# Fitting a nanobody to the strands and loops of a UPF0386 protein

How does a binder grip a surface where charged side chains, aromatic rings and bare backbone lie side by side, each needing a different partner? That is the problem posed by this site on TM5383_01118, a UPF0386 protein from Rhodobacterales. The binder is a nanobody with three recognition loops, CDR1 to CDR3, numbered sequentially rather than by an antibody scheme. Every structure and binding outcome here is computed, and none is measured.

Target sequence: MNAHATAERSFPCDLIKSRHPLNISKHEQRVLHELALGGSIHHERGENGKIYAVTCFTRAGHVLADCTLDVFLRLRKRRLIRSQNGQPYRASAKGIKAVRAQLNQR

Starting nanobody: QVQLVETGGGLVQTGGSLRLSCKASGRNFGAYGMGWFRQAPGKERDFVAKIGLMGRYPTYADSVKGRFTISRDNASNMVYLLMNNLKPEDTAVYYCAAIKYGSVTITNYRDFDYWGQGTQVTVSS

Computed backbone of the complex, before any changes:
Amino acid sequence: MNAHATAERSFPCDLIKSRHPLNISKHEQRVLHELALGGSIHHERGENGKIYAVTCFTRAGHVLADCTLDVFLRLRKRRLIRSQNGQPYRASAKGIKAVRAQLNQR
Amino acid sequence: QVQLVETGGGLVQTGGSLRLSCKASGRNFGAYGMGWFRQAPGKERDFVAKIGLMGRYPTYADSVKGRFTISRDNASNMVYLLMNNLKPEDTAVYYCAAIKYGSVTITNYRDFDYWGQGTQVTVSS
């Protein structure tokens, strides 16, 4: 039960070598982790078409404050999250791999 | 999905005030953009006001700017429309509506997903 408890190994600095050497901040990792568990990021667009606000909901429906607009924009720019047809953002395949790589570091 | 029930309509004199309430039931009320529309006899539903998630960026039709205020209280699952300085042309059935979030430019009633039954507001001369 707790023999595999590696819950606090999740935040190493830049220990992963990949084709896309991604440095994921603590806040970005928390957001991606919640998205992988079934959460979503809801966005709102302004008159100029830009996203002016986001709200990240956990699977249970709670607001995850770590998902500031700045965190969201960085995740989107790196294609770690995606949306289809204006739907809430979910973790992309790349985003899921990035979270798993962080959790699997020794 | 969300069910919406409006209350607070009635008869009011020109220049008067009225506050409409919309009680939402269902999960994740906070994830919906909320709005008010109105329909006068023989006319289509017109946009009145909307408010985004977490109360962000209230938006108004030009005809009600400065007189109406939309607000929301996610703790009680309520949306409000405070209507001040009412005019006879404000007479209509007022509808609460919800959309699964979107841009501030969405004001067409056809884009909103859930609707209440409406409450009559009548402004007498």
């Amino acid at each position: 039960m707790n023999a595999h408890a590696t819950a606090e190994r999740s935040f190493p600095c830049d220990l992963i070598k990949s084709r896309h050497p991604l440095n994921i901040s603590k806040h970005e990792q928390r957001v991606l982790h919640e998205l992988a568990l079934g959460g979503s990021i809801h966005h709102e667009r302004g008159e100029n078409g830009k996203i002016y606000a986001v709200t990240c909901f956990t699977r249970a429906g709670h607001v995850l404050a770590d998902c500031t607009l700045d965190v969201f924009l960085r995740l989107r720019k790196r294609r770690l999250i995606r949306s289809q047809n204006g739907q809430p953002y979910r973790a992309s395949a790349k985003g899921i791999k990035a979270v798993r790589a962080q959790l699997n570091q020794r | 999905q969300v069910q919406l029930v409006e209350t607070g309509g009635g008869l009011v004199q020109t220049g008067g005030s009225l506050r409409l309430s919309c009680k939402a039931s269902g999960r994740n009320f906070g994830a919906y953009g909320m709005g008010w529309f109105r329909q006068a006899p023989g006319k289509e539903r017109d946009f009145v006001a909307k408010i985004g998630l977490m109360g962000r960026y209230p938006t108004y039709a030009d005809s009600v700017k400065g007189r109406f205020t939309i607000s929301r209280d996610n703790a009680s699952n309520m949306v409000y429309l405070l209507m001040n300085n009412l005019k006879p042309e404000d007479t209509a059935v007022y509808y609460c509506a919800a959309i699964k979030y979107g841009s501030v430019t969405i004001t067409n009633y056809r884009d909103f997903d859930y609707w209440g039954q409406g409450t009559q507001v009548t402004v007498s001369s």

Each step changes the binder and is compared with the best design so far.

## Step 1

In CDR1, A31 rests on the target's F57. In CDR3, Y101 meets the target's P88 and S103 grazes its R45. Would A31→Q, Y101→N and S103→Q disrupt binding?

No, predicted binding looks undisturbed. These contacts survive and Q31 adds the target's H42, while the binder's M54 leaves the target's T55. Gain and loss may cancel, and the starting design stays.

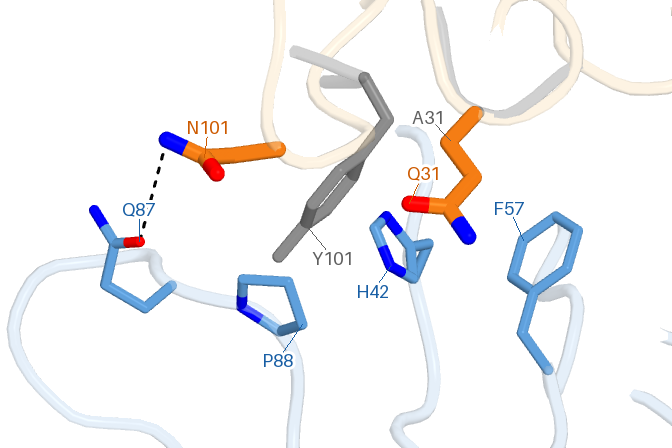
Y101→N and A31→Q near H42, F57 and P88, with old side chains gray, new ones orange and target residues blue. These views use one predicted model apiece and draw its polar contacts as dashes; some don't hold up in repeat predictions, and the text doesn't count them.

## Step 2

R56 in CDR2 forms a salt bridge with the target's E44 and contacts its A53 and T55. In CDR3, G102 brushes the target's H43 and T105 meets its E47. How should R56→E, G102→S and T105→S affect binding?

It is likely impaired, and no reliable pose emerges. Placing an acid beside the target's E44 could cause repulsion, though either other change may contribute.

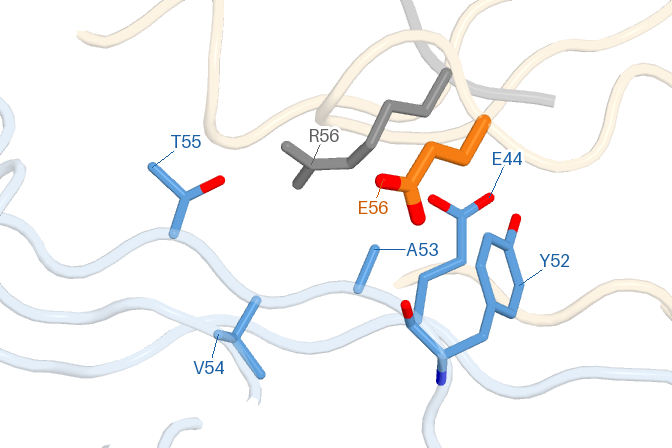
R56→E near the target's E44, A53 and T55.

## Step 3

R27 in CDR1 has no steady contact, while Y101 touches the target's P88 and S103 skims its R45. Is the nanobody a worse binder after R27→S, Y101→W and S103→G?

Yes, it is predicted to bind worse, and its placement is uncertain. A bulkier ring or a floppier CDR3 might be responsible.

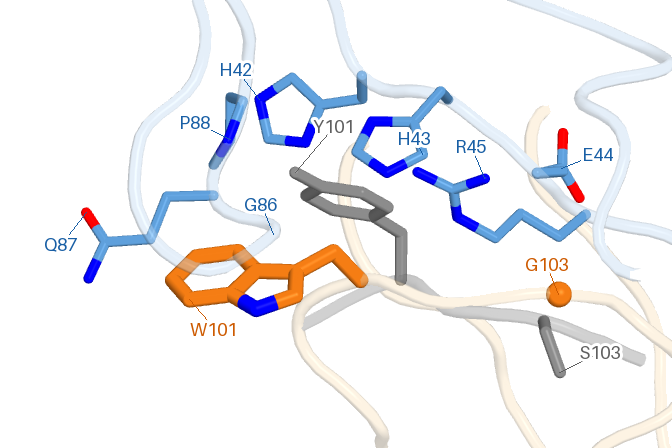
Y101→W and S103→G near the target's R45 and P88.

## Step 4

N28 in CDR1 grazes the target's G61. In CDR2, L53 lies against the target's H42 and E44, with a backbone hydrogen bond to E44, and M54 touches its T55. What is expected of N28→K, L53→K and M54→Q?

Probably improved binding, and all three are carried forward. K28 reaches the target's V63, K53 keeps the E44 bond and meets A53, and Q54 lies on the target's Y52 and A53. The binder's Y57 gains the target's E47, although R56 loses its salt bridge. Lysine may suit the acidic neighborhood, but no change is tested alone.

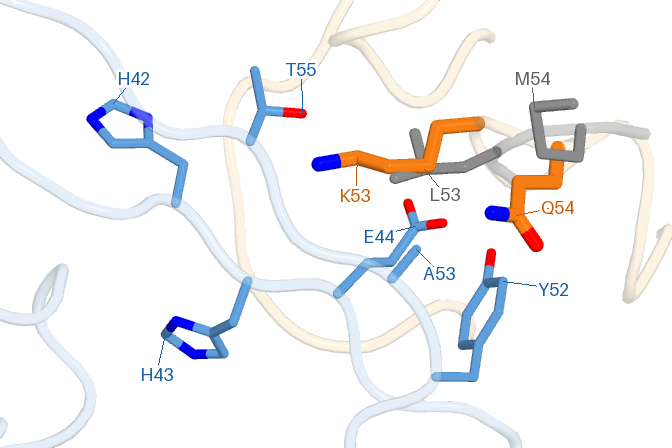
L53→K and M54→Q near the target's E44, Y52 and A53.

## Step 5

G33 in CDR1 skims the target's E44. Y101 now contacts the target's H42, H43, Q87 and P88, and G102 bonds backbone to backbone with its H43 and R45. Would G33→P, Y101→E and G102→D disrupt binding?

Yes, severely, in the prediction. No convincing pose remains, perhaps because replacing the glycines restricts the loops and upsets the backbone pairing.

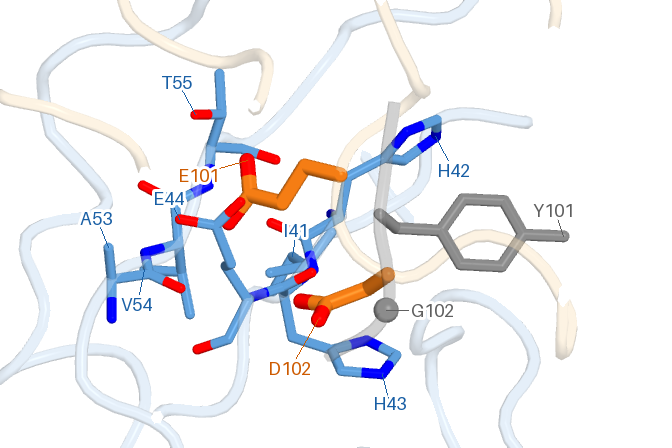
Y101→E and G102→D overlaid on the earlier pose, near the target's H42, H43 and E44.

## Step 6

G52 in CDR2 lightly touches the target's E44 and Y52, G102 pairs with the target's backbone, and T105 brushes its E47. How should G52→N, G102→R and T105→E compare with the best design so far?

Binding is likely much impaired, with no dependable pose. New side chains may crowd the glycine sites, and E105 could repel the target's E47.

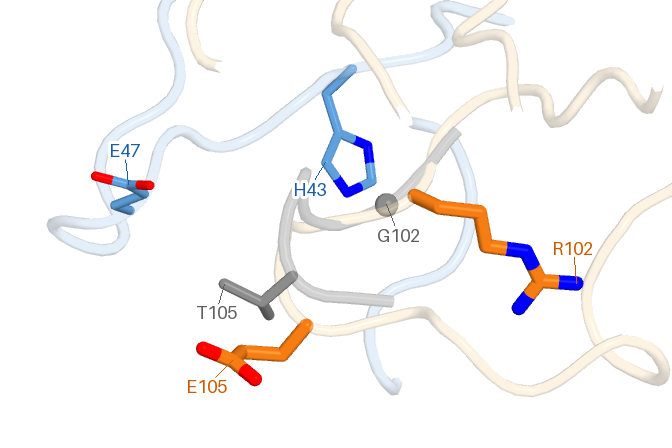
G102→R and T105→E overlaid on the earlier pose, near the target's H43 and E47.

## Step 7

G30 in CDR1 makes no lasting target contact. Does the nanobody bind worse after G30→R?

Yes, modelled binding is worse. The arginine only grazes the target's T55 and V63. Other contacts reshuffle, with Q54 leaving the target's Y52 and K100 its H42, but they give no clear explanation.

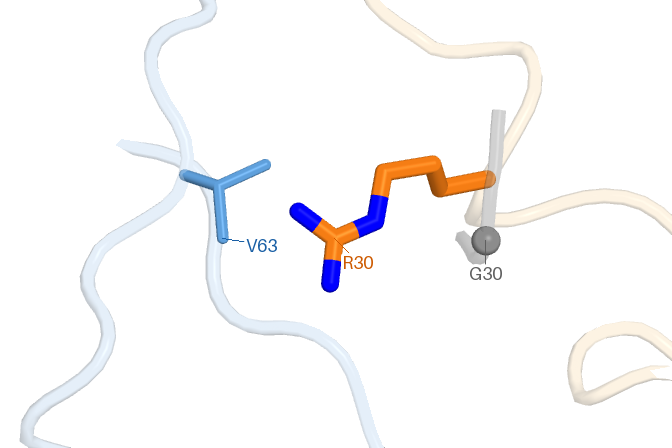
G30→R near the target's V63.

## Step 8

G30 is free of steady contacts, Y101 spans the target's H42, H43, Q87 and P88, and S103 skims its R45 and G46. What is the expected outcome of G30→R, Y101→L and S103→D?

Probably improved binding, and all three are kept. L101 settles on the target's G86 and Q87. K53 gains a hydrogen bond to the target's H43 backbone as G102 loses one, and Q54 gains a backbone bond to its E44. Since G30→R alone fares worse, the CDR3 pair appears to make the difference. Leucine may fit more compactly, and D103 may complement the target's R45 despite only slight contact.

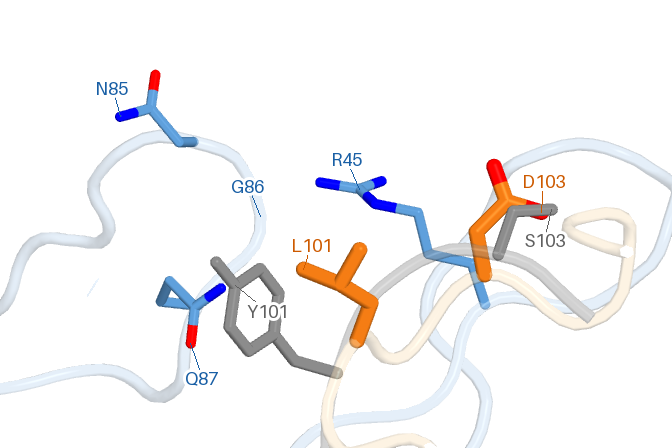
Y101→L and S103→D near the target's R45, G86 and Q87.

## Step 9

P58 in CDR2 has no steady contact with the target. Would P58→T disrupt binding?

No, it enhances predicted binding and is carried forward. T58 makes no steady contact either, but T105 gains the target's E47 while K100 leaves its H42 and P88. Removing proline's rigid ring may let the loop relax, though the contacts do not establish this.

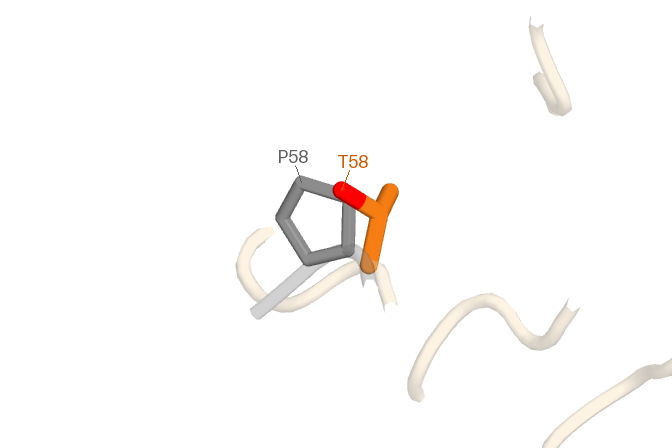
P58→T, with no target residue close enough to show.

## Step 10

K28 lies on the target's F57 and G61, A31 on its H42 and F57, and R56 on its Y52. Where should K28→Y, A31→N and R56→Q leave binding?

Likely far weaker. The pose shifts, with Y28 moving to the target's H62 and V63, N31 to its T55 and V63, and Q56 hardly reaching its Y52. New hydrogen bonds form but apparently cannot replace those lost from K53 and Q54 to the target's H43 and E44.

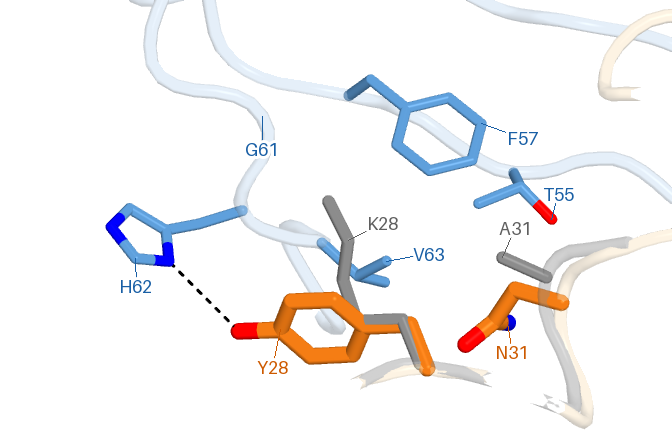
K28→Y and A31→N near the target's F57, H62 and V63.

## Step 11

K28 touches the target's F57 and G61, and D103 grazes its R45. V104 in CDR3 lines the target's E44 through E47, pairing with the R45 backbone. Is this a worse binder after K28→R, D103→N and V104→L?

Yes, it is predicted to bind far worse. R28 bonds to the target's R59 backbone, but L104 keeps only its G46 and E47 and loses the backbone pairing. Valine's preference for extended strands may matter, as may the charge lost at 103.

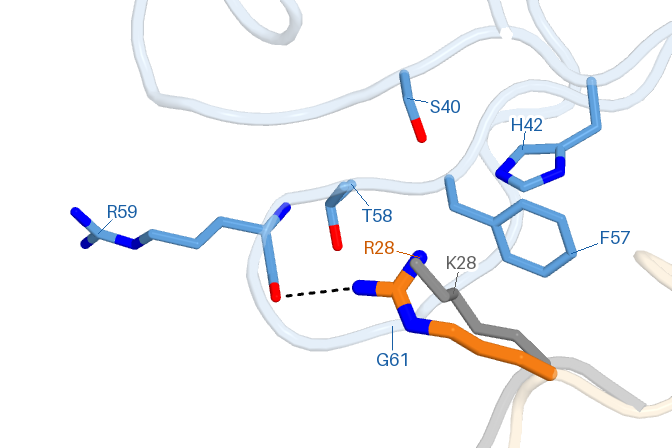
K28→R near the target's F57, R59 and G61.

## Step 12

Y57 in CDR2 covers the target's G46, E47 and Y52. What is expected of Y57→S?

Probably diminished binding. Serine scarcely reaches the target's Y52, Q54 loses that same ring, and V104 leaves the target's E47. The tyrosine seems to support its neighbors as well as providing surface.

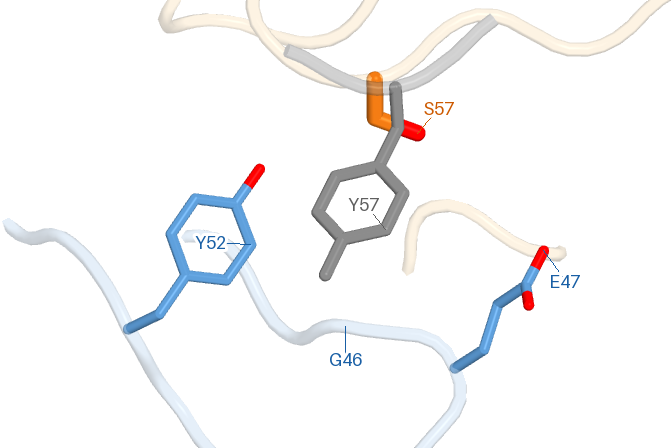
Y57→S near the target's G46, E47 and Y52.

## Step 13

N108 in CDR3 makes no regular target contact. Would N108→S disrupt binding?

No, computed binding looks undisturbed. Serine also stays clear of the target, which probably explains the tolerance. The best design so far keeps N108.

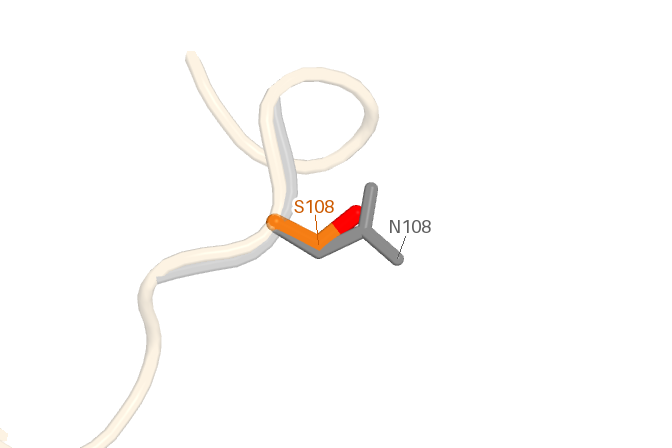
N108→S, with no target residue within drawing range.

## Step 14

G102 in CDR3 hydrogen-bonds backbone to backbone with the target's R45. How should G102→L affect binding?

It is likely impaired severely, and no credible pose is found. Serine, aspartate and arginine accompany earlier losses here, but this change stands alone. The pairing probably requires glycine's small size or unusual backbone freedom.

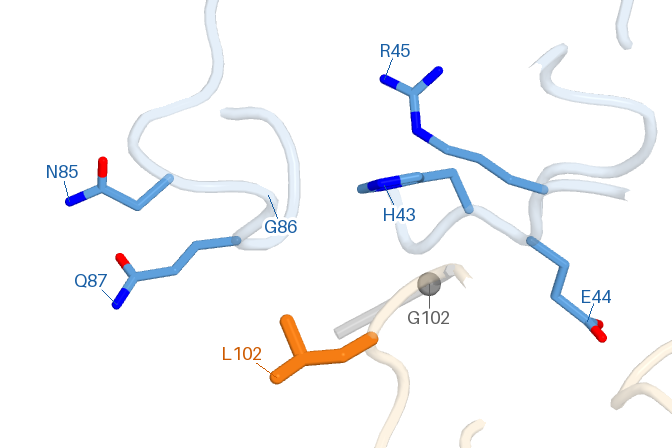
G102→L near the target's H43, R45 and Q87.

## Step 15

In CDR1, R27 now bonds to the target's A60 backbone and touches its G61. R30 skims the target's T55, F57 and V63, and A31 meets its H42 and F57. Is binding worse after R27→H, R30→K and A31→V?

Yes, far worse by prediction. V31 keeps both partners, but H27 and K30 make no steady contact, and K28 leaves the target's G61. Arginine's reach may help hold this edge of the interface.

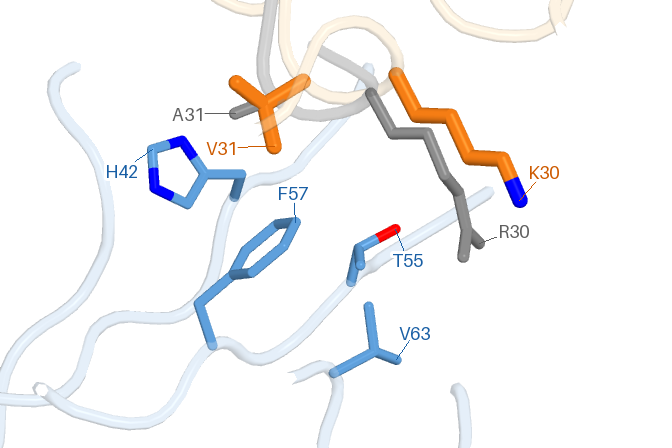
A31→V and R30→K near the target's H42, F57 and V63.

## Step 16

G52 brushes the target's E44, K53 hydrogen-bonds to its H43 and E44, and D103 grazes its R45. What is the expected outcome of G52→Q, K53→M and D103→N?

Probably greatly diminished binding, with no trustworthy pose. Methionine lacks lysine's charged, hydrogen-bonding tip, although crowding at 52 or neutralizing 103 could also be responsible.

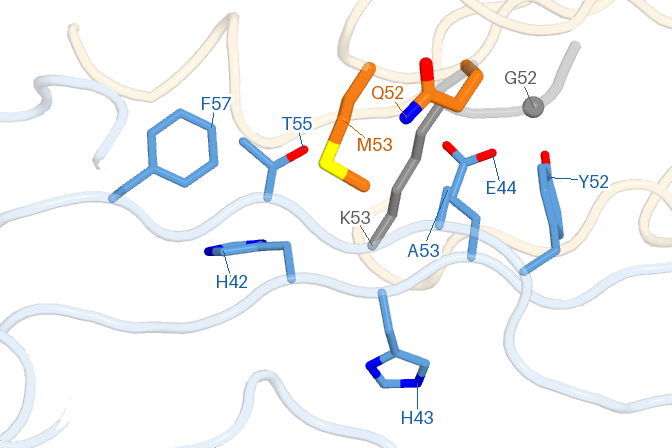
K53→M and G52→Q near the target's H43, E44 and Y52.

## Step 17

A31 rests on the target's H42 and F57, G102 pairs with its R45, and T105 touches its E47. Would A31→L, G102→V and T105→H disrupt binding?

Yes, predicted binding is badly disrupted and the pose is unresolved. Given step 14, losing the glycine may be enough.

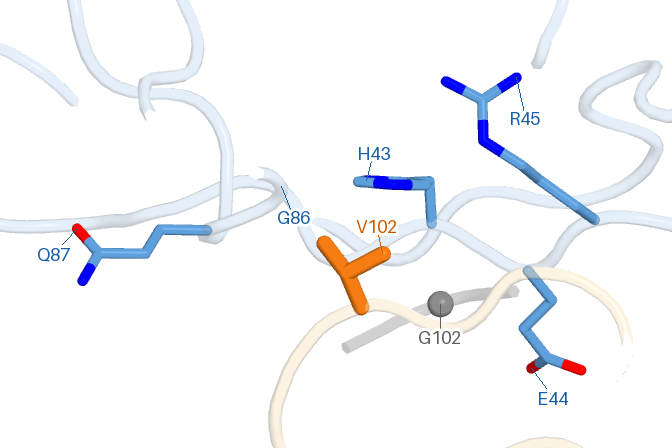
G102→V near the target's H43, R45 and Q87.

## Step 18

Y57 lies across the target's G46, E47 and Y52. How should Y57→Q compare with the best design so far?

Binding is likely much impaired. Glutamine keeps only the target's Y52, while Q54, L101 and V104 each lose a contact. As with serine, a polar side chain seems unable to replace the broad ring, though the contacts do not fully explain the larger loss.

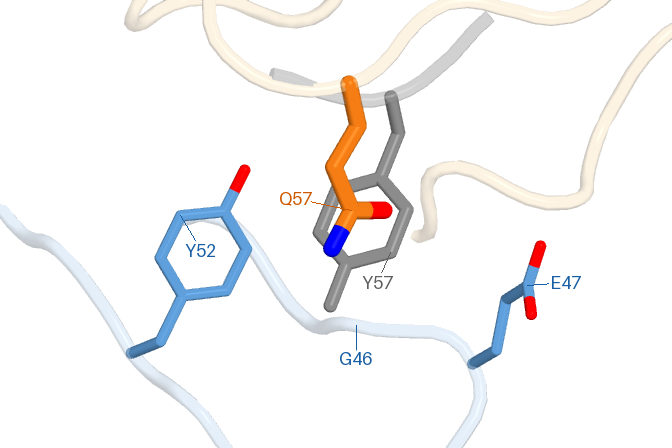
Y57→Q near the target's G46, E47 and Y52.

## What does this target want from a binder?

The best design overall comes from step 9 and is predicted to bind far better than the start, with a confidently modelled interface. It carries N28→K, G30→R, L53→K, M54→Q, P58→T, Y101→L and S103→D.

Final nanobody: QVQLVETGGGLVQTGGSLRLSCKASGRKFRAYGMGWFRQAPGKERDFVAKIGKQGRYTTYADSVKGRFTISRDNASNMVYLLMNNLKPEDTAVYYCAAIKLGDVTITNYRDFDYWGQGTQVTVSS

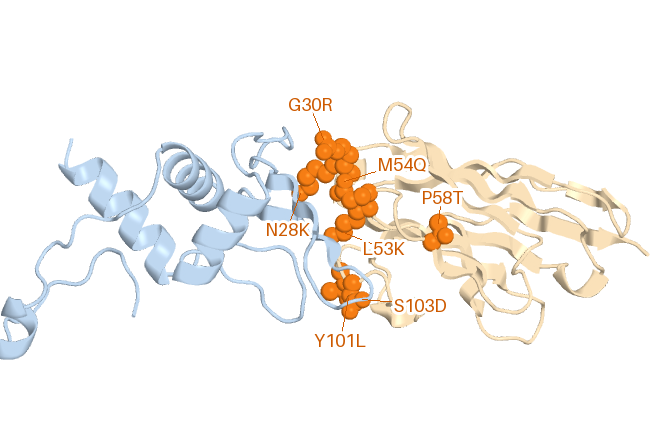
The final complex, with the target pale blue, the binder pale orange and changed side chains as orange spheres.

The predictions favor a binder that follows the target's H43 to E47 stretch from two loops. In CDR3, G102 and V104 pair with the target's R45 backbone. In CDR2, polar K53 and Q54 bond to its H43 and E44, and aromatic Y57 covers its G46, E47 and Y52. Single changes support glycine at 102, tyrosine at 57 and threonine over proline at 58.

Evidence elsewhere comes from combined changes. It favors long, basic R27 and K28 near the target's G61, small A31 against its H42 and F57, leucine at 101 against its G86 and Q87, and an acid at 103 near its R45. The predictions argue against any side chain at 102, a smaller polar residue at 57 and, less firmly, added bulk at 52 or 104.